# Fitting a nanobody to a Terriglobus roseus killer protein

This site on the plasmid maintenance system killer protein of Terriglobus roseus poses a mixed chemical problem. Acidic side chains, exposed backbone and nonpolar helical surface lie close together, and a binder must accommodate all three.

Target sequence: MTWARLAINCAAAEQVNLSLTRVALHATVEGVIGSFRHAGLEKFFKSGSKAGIQPAHASRLELQLGVLNAAEGPEDMAVPGWKLHALQGKLRGHYAVSVNGNWRMVFAFDGTDAILVDYSDYH

Starting nanobody: QVQLQESGGGLVQAGGSLRLSCVASGRISSSSLMVWFRQAPGKERKFVAAIDRGRTSYAESVKGRFTISRDNAKNTVHLQMNSLKPEDTAVYYCHSRDSDTKEYYWGKGTQVTVSS

This is the structural model for those sequences.
Amino acid sequence: MTWARLAINCAAAEQVNLSLTRVALHATVEGVIGSFRHAGLEKFFKSGSKAGIQPAHASRLELQLGVLNAAEGPEDMAVPGWKLHALQGKLRGHYAVSVNGNWRMVFAFDGTDAILVDYSDYH
Amino acid sequence: QVQLQESGGGLVQAGGSLRLSCVASGRISSSSLMVWFRQAPGKERKFVAAIDRGRTSYAESVKGRFTISRDNAKNTVHLQMNSLKPEDTAVYYCHSRDSDTKEYYWGKGTQVTVSS
Repeated sequence: MTWARLAINCAAAEQVNLSLTRVALHATVEGVIGSFRHAGLEKFFKSGSKAGIQPAHASRLELQLGVLNAAEGPEDMAVPGWKLHALQGKLRGHYAVSVNGNWRMVFAFDGTDAILVDYSDYH
Repeated sequence: QVQLQESGGGLVQAGGSLRLSCVASGRISSSSLMVWFRQAPGKERKFVAAIDRGRTSYAESVKGRFTISRDNAKNTVHLQMNSLKPEDTAVYYCHSRDSDTKEYYWGKGTQVTVSS
């Protein structure tokens, strides 16, 4: 799922040639999560496989990833009950939302793109 | 308190189409994130689609069939649902967070039923 190629194929193509990228940027652009730290979470996002996550978290993670994929900054993740907060120390510049119990989804932004998306137990 | 109102649900045969609308009862910034969720009876709430200005996100199960769009002049978000399947049967909810006021808004839902 390459955002640039997906965005091009959905453009309202008033330019009939290779200017579809320009058209897509003026109409709508499908969101892109730029990178993951957690391989199981990445597999879940891209394929729906629950093998690398706790299955009980799947619905919450799907919801949070869906919103994150459209988000243009961390404040878009400030959904009631998600407890969005900035992280400190080694993870300065990262943010977390609560998945369930002590589990959180962690992410940063490079411009408007979410990056380094992770999923870990707070312990 | 400002509320979101969904409309456009109903009963449709598989392969059919519906267009849902989500209208805010008050003002919502044109830069606010708007999200559609759905929930079938006895099931967990699932993500459907989101739009933030011009950036969109779709659940894999609806890509190519559903299109989210925004009409800022009418303070309305639409969900065009094509090629509907029985598995799309659910109550559809819209949700928003106003980027200026930081307030949250949600709707009471609209039922979509897709018969085989």

Effects on binding are judged from predicted complexes, so structures and outcomes alike are computed rather than measured. Numbering is sequential along each chain, not by an antibody scheme. Every substitution is in the binder and is made on the baseline, the best design so far.

## Step 1: R to Y at position 53

In this model, R to Y at position 53 appears to leave the nanobody far worse at binding. R53, in CDR2, forms a salt bridge with target E72, which neutral tyrosine cannot replace. That loss may matter here, but the variant has no reliable predicted placement to inspect.

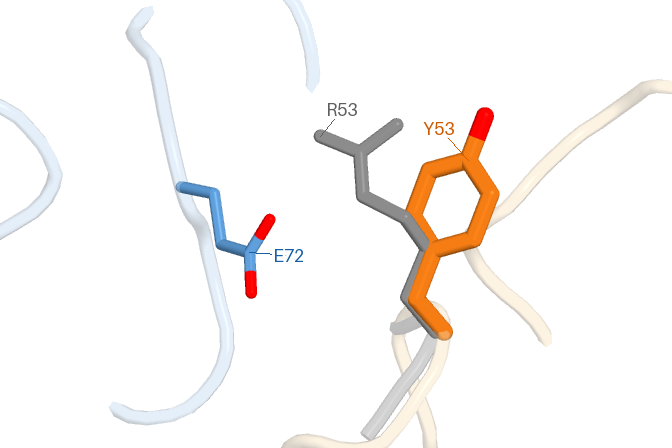
R to Y at position 53, overlaid on the earlier pose, with the old side chain gray, the new orange and target E72 blue. Throughout, dashed lines are the polar contacts of just the one model drawn; the text follows the consensus of the predictions, so the two can differ.

## Step 2: S to Q at position 57

With S to Q at position 57, predicted recognition is far poorer than in the baseline. S57 in CDR2 hydrogen-bonds to the target's G66 backbone and N69, and rests against N69 and A70. Glutamine may be too long to sit against this helix, though the modelled complex is too uncertain to tell.

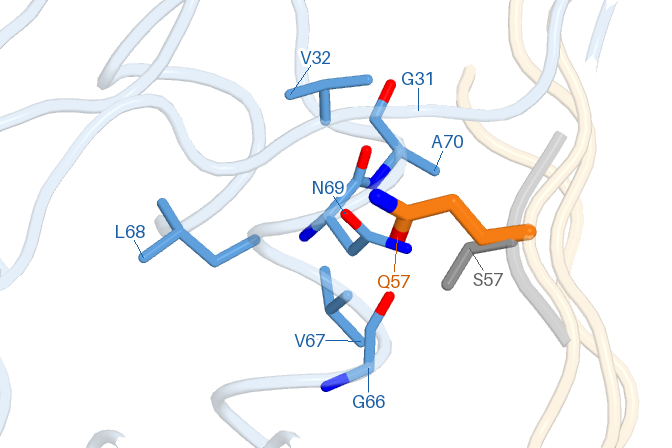
S to Q at position 57, overlaid on the earlier pose near target G66, N69 and A70.

## Step 3: D to S at position 52

With D to S at position 52 in place, predicted binding rises sharply. D52 in CDR2 holds a negative charge close to target E72 and D76. Serine probably relieves that repulsion, and it hydrogen-bonds to E72 and the A70 backbone. Binder L33 also gains contact with A70, and binder G54 a backbone hydrogen bond to E72, while R55 loses its packing there. S52 enters the baseline.

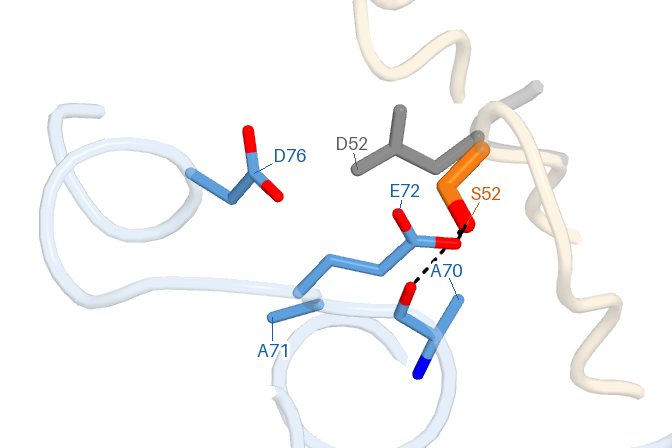
D to S at position 52, with target A70, E72 and D76.

## Step 4: Y to F at position 104

Carrying Y to F at position 104, the nanobody is expected to bind much like the baseline. This CDR3 ring still lies against target A78, V79 and P80, so the lost hydrogen bond to the A78 backbone seems dispensable. Y104 stays.

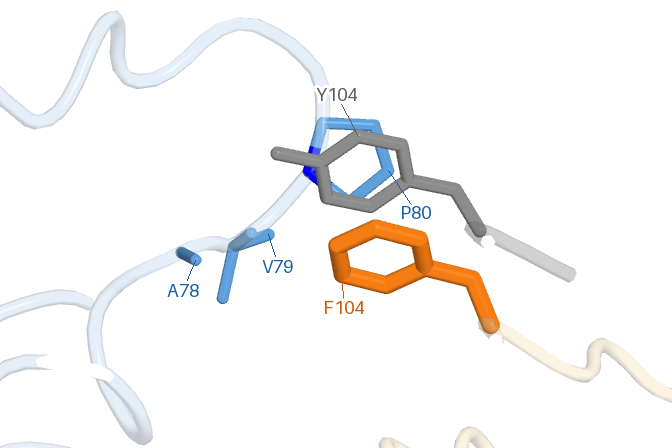
Y to F at position 104, with target A78, V79 and P80.

## Step 5: L to P at position 33

Due to L to P at position 33, the modelled interaction is severely undermined. L33 in CDR1 sits against target A70 and D76, whereas proline only grazes D76. Lost packing is a likely cause, and proline may also strain the backbone.

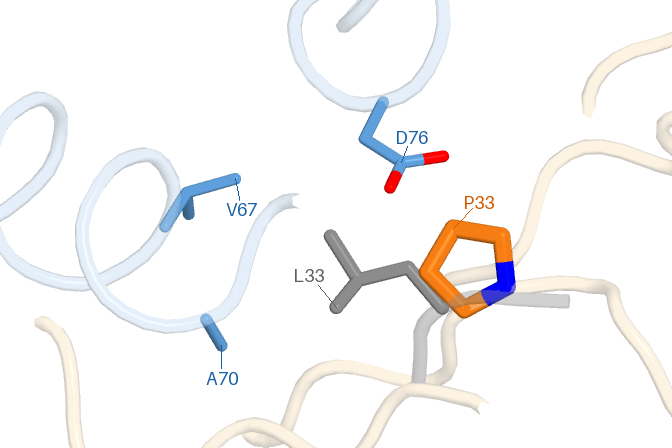
L to P at position 33, with target V67, A70 and D76.

## Step 6: S to E at position 57

The predicted effect of S to E at position 57 is much weaker binding. Glutamate keeps a hydrogen bond to target N69 but loses the one to G66, and binder G54 loses its backbone pairing with target V29. The longer, charged side chain may unsettle CDR2.

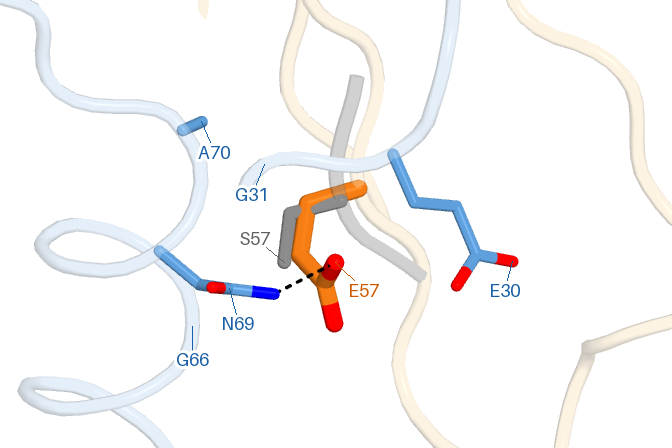
S to E at position 57, with target G66, N69 and A70.

## Step 7: T to W at position 56, S to T at 57, A to M at 59

In this model, these three CDR2 substitutions appear to leave the nanobody worse at binding. W56 keeps the backbone pairing with target V29 and G31 and adds packing against A7, T28, V29 and E30. T57 loses the hydrogen bond to target G66, and M59, like alanine, hardly reaches target E62. The lost bond may outweigh the added packing, but the effects are not separated.

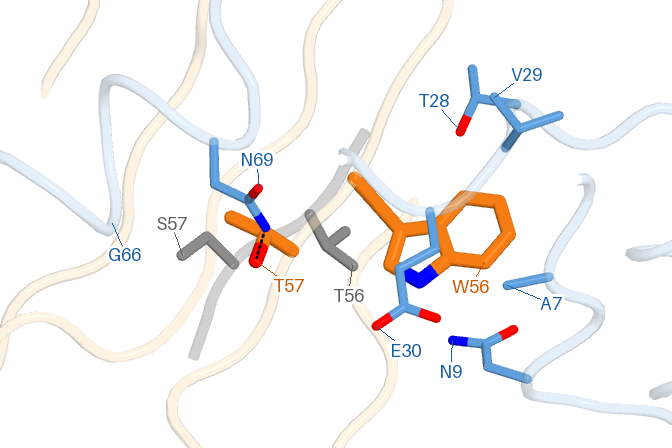
T to W at position 56 and S to T at 57, with target A7, T28, E30, G66 and N69.

## Step 8: S to D at position 52, G to R at 54, Y to H at 104

In this triple variant, computed recognition is far poorer than in the baseline. D52 returns a negative charge beside target E72 and D76. R54 bonds to the target's A24 backbone but loses the bond to E72, and H104 gives up packing against target A78. Step 3 makes aspartate the leading suspect.

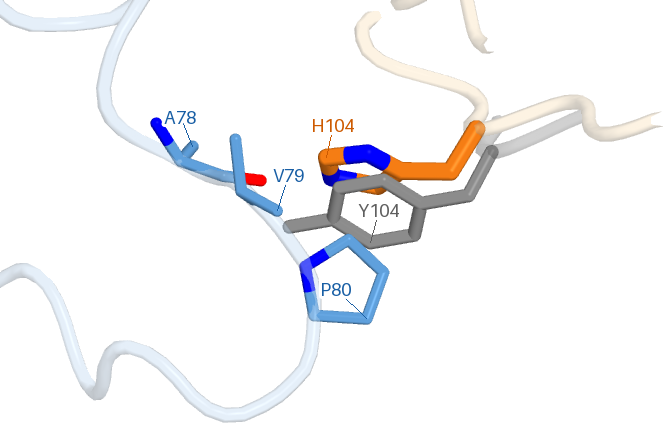
Y to H at position 104, with target A78, V79 and P80.

## Step 9: R to H at position 55

With R to H at position 55 in place, predicted binding stays about level. R55 in CDR2 forms a salt bridge with target D113 and hydrogen bonds to A71 and T112. Histidine loses these but stays against G31, A70 and T112, and new packing and a backbone hydrogen bond with E72 may compensate. The baseline is unchanged.

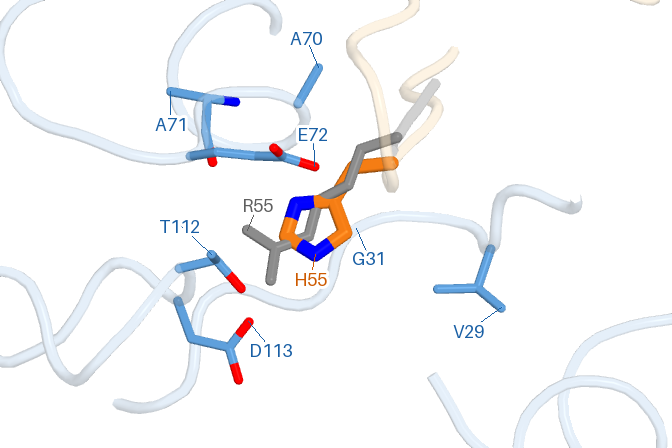
R to H at position 55, with target E72, T112 and D113.

## Step 10: R to K at position 55

Carrying R to K at position 55, the nanobody is predicted to bind better than the baseline. Lysine retains the salt bridge to target D113 and the bonds to the A71 and T112 backbones, trading a bond to the T112 side chain for packing against E72. Its smaller charged tip may fit better between these acidic residues. K55 is carried forward.

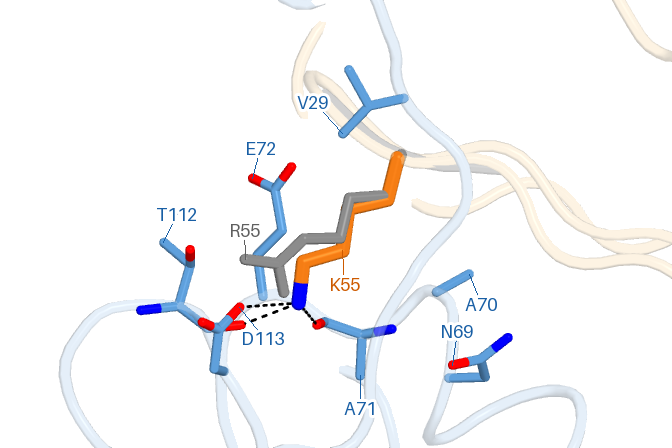
R to K at position 55, with target A71, E72, T112 and D113.

## Step 11: S to D at position 57

Due to S to D at position 57, the computed interaction is greatly undermined. Aspartate holds target N69 but loses the G66 bond and A70 packing. Unlike serine, it cannot donate a hydrogen bond to a backbone carbonyl, which may explain the drop. New contacts from binder T56 to target T28 and binder R97 to target E75 do not make up the difference.

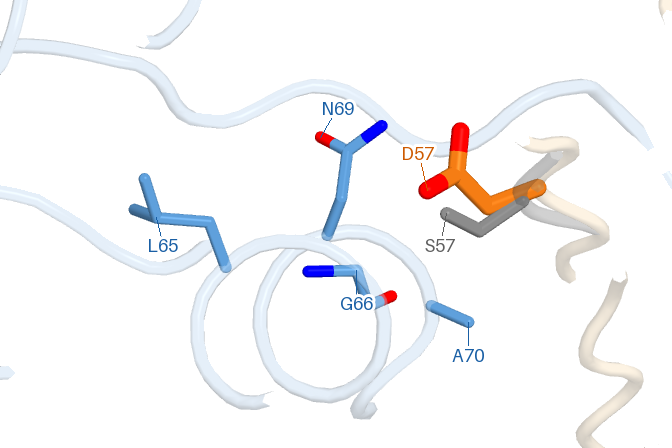
S to D at position 57, with target G66, N69 and A70.

## Step 12: V to Y at position 35, R to Y at 53, G to R at 54

The expected effect of these three substitutions is stronger binding. Y35 in CDR1 reaches target L63 as well as V67. R53, by now only brushing the target, becomes a tyrosine that lies against H26 and bonds through its backbone to E72, while R54 adds a salt bridge to E72. Binder L33 gains target V67 and A71, and binder Y104 loses target A78.

R54 may supply the charge missing in step 1, and S52 is now present too, but no substitution can take sole credit. All three join the baseline.

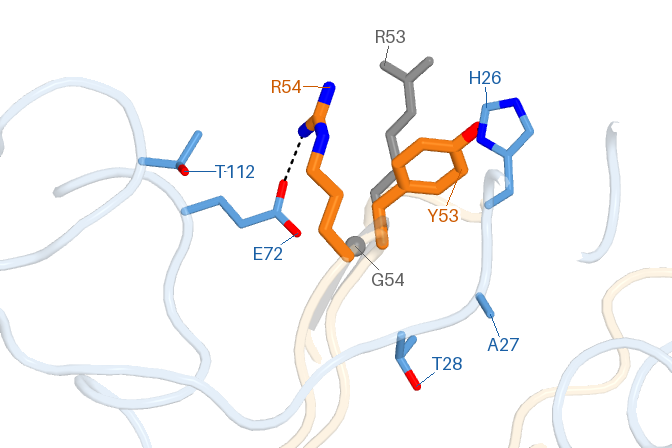
R to Y at position 53 and G to R at 54, with target H26 and E72.

## Step 13: S to N at position 57

In this model, S to N at position 57 appears to leave the nanobody far worse at binding. No dependable arrangement emerges. Even a short amide may be unable to reproduce serine's bonds to target G66 and N69.

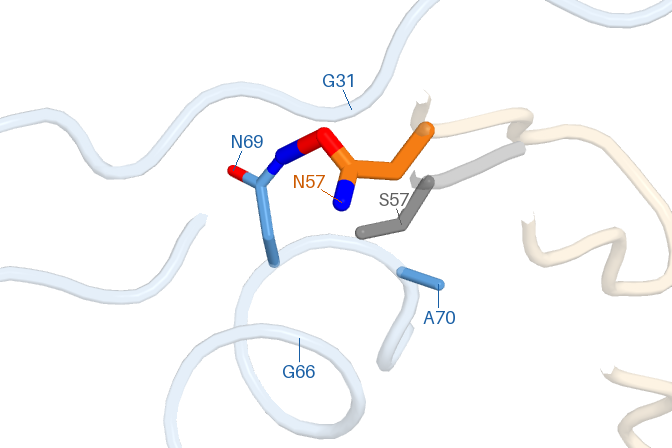
S to N at position 57, with target G66, N69 and A70.

## Step 14: Y to L at position 53

With Y to L at position 53, predicted recognition roughly equals the baseline's. Leucine loses contact with target H26 but keeps the backbone bond to E72, and binder K46 gains a salt bridge to target E62. The ring seems inessential, though Y53 stays.

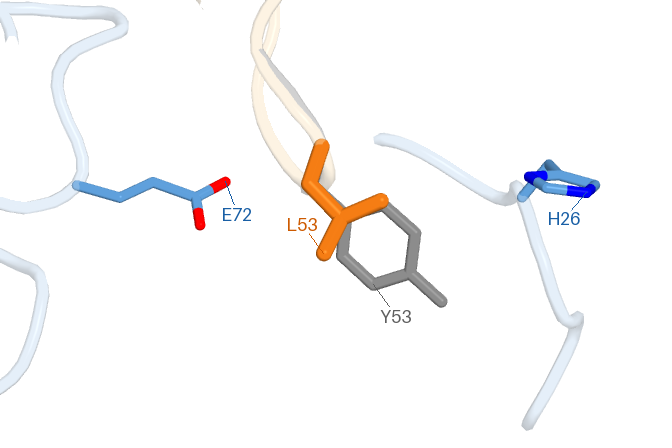
Y to L at position 53, with target H26 and E72.

## Step 15: L to F at position 33, A to G at 59, Y to R at 104

With these three substitutions in place, modelled binding falls steeply. F33 loses target A71, and G59 makes no lasting contact. R104 gains packing and a hydrogen bond at target A78 but leaves V79. Poorer nonpolar fit is plausible, although the contacts do not single out a cause.

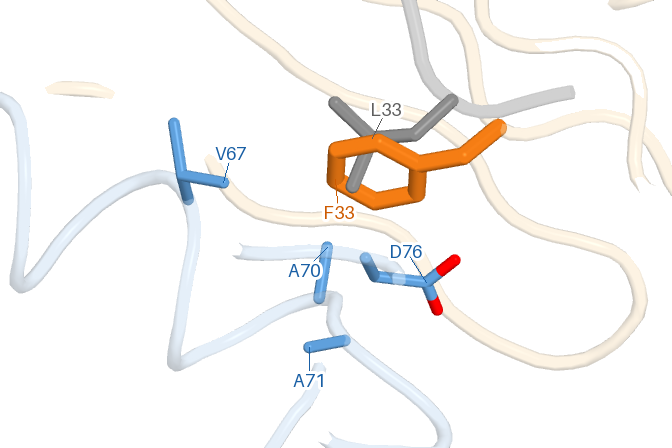
L to F at position 33, with target V67, A70, A71 and D76.

## Step 16: K to L at position 55, S to A at 57, Y to G at 104

Carrying these three substitutions, the nanobody is predicted to bind far worse than the baseline. They remove the charge facing target D113, the hydroxyl by G66 and N69, and the ring against V79 and P80. Any of these losses could contribute, and the variant cannot be placed with confidence.

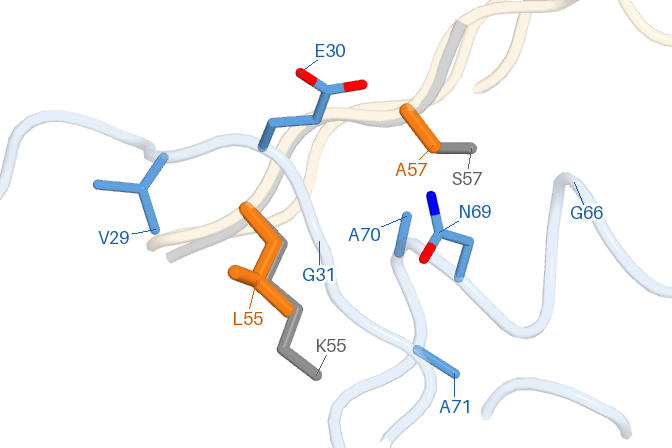
K to L at position 55 and S to A at 57, overlaid on the earlier pose near target G31, G66, N69 and A71.

## Step 17: I to V at position 51, S to D at 52, T to S at 56

Due to these three CDR2 substitutions, the predicted interaction is badly undermined. In the baseline, I51 touches target T28 and T56 pairs with the target backbone. Both side chains shrink, while D52 restores the charge that sat near target E72 and D76. Repulsion is again plausible, but there is no trustworthy structure to check.

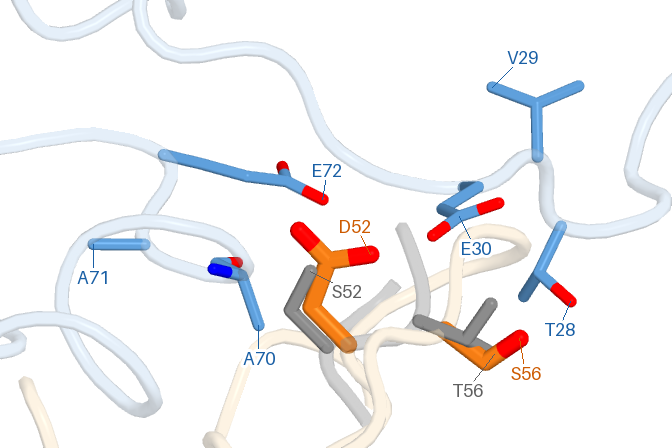
S to D at position 52 and T to S at 56, overlaid on the earlier pose near target V29, A70 and E72.

## Step 18: Y to D at position 53, K to T at 55, Y to F at 104

The computed effect of these three substitutions is much weaker binding. The complex is left unresolved, but D53 would bring an acid near target E72, and T55 cannot form a salt bridge with target D113. Since F104 alone changes little in step 4, the CDR2 pair is the likelier cause.

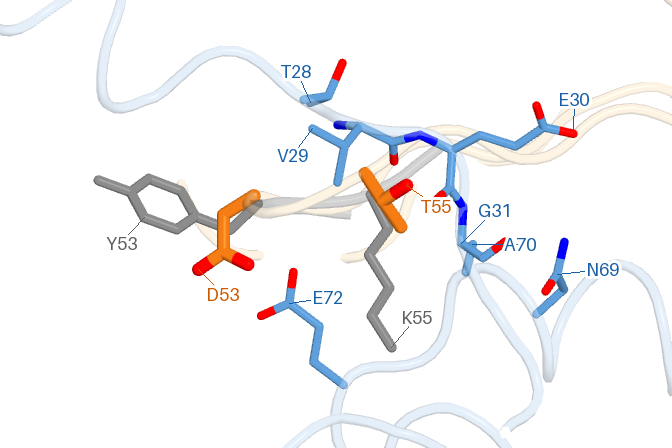
Y to D at position 53 and K to T at 55, overlaid on the earlier pose near target T28, G31, A70 and E72.

## What this target wants

The best design comes from step 12 and is predicted to bind far better than the start. It differs by Y35, S52, Y53, R54 and K55.

Final nanobody: QVQLQESGGGLVQAGGSLRLSCVASGRISSSSLMYWFRQAPGKERKFVAAISYRKTSYAESVKGRFTISRDNAKNTVHLQMNSLKPEDTAVYYCHSRDSDTKEYYWGKGTQVTVSS

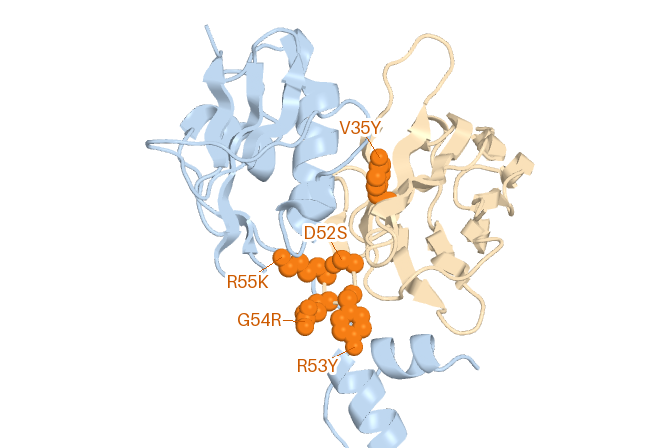
The final complex, with the target pale blue, the binder pale orange and side chains that differ from the start as orange spheres.

The predictions favor a CDR2 that complements the target's acidic patch: neutral S52 beside E72, R54 bridging to E72, and K55 bridging to D113. The backbones of binder positions 54 and 56 pair with the target's V29 to G31 loop. Position 57 favors serine, whose small hydroxyl suits the helix at target G66 and N69. Position 53 accepts tyrosine or leucine in the final background.

Around this core, the models favor nonpolar packing, with binder L33, Y35 and framework F47 over target L63, V67 and A70, and tyrosine or phenylalanine at 104 against target V79 and P80. Binder E44 bonds to target S59, binder K63 to target E30, and binder R97 and K102 to target E75, though no step tests these contacts.

The predictions argue against aspartate at 52, proline at 33 and every replacement tried at 57. They also suggest caution in making CDR2 more negative anywhere it faces the acidic patch.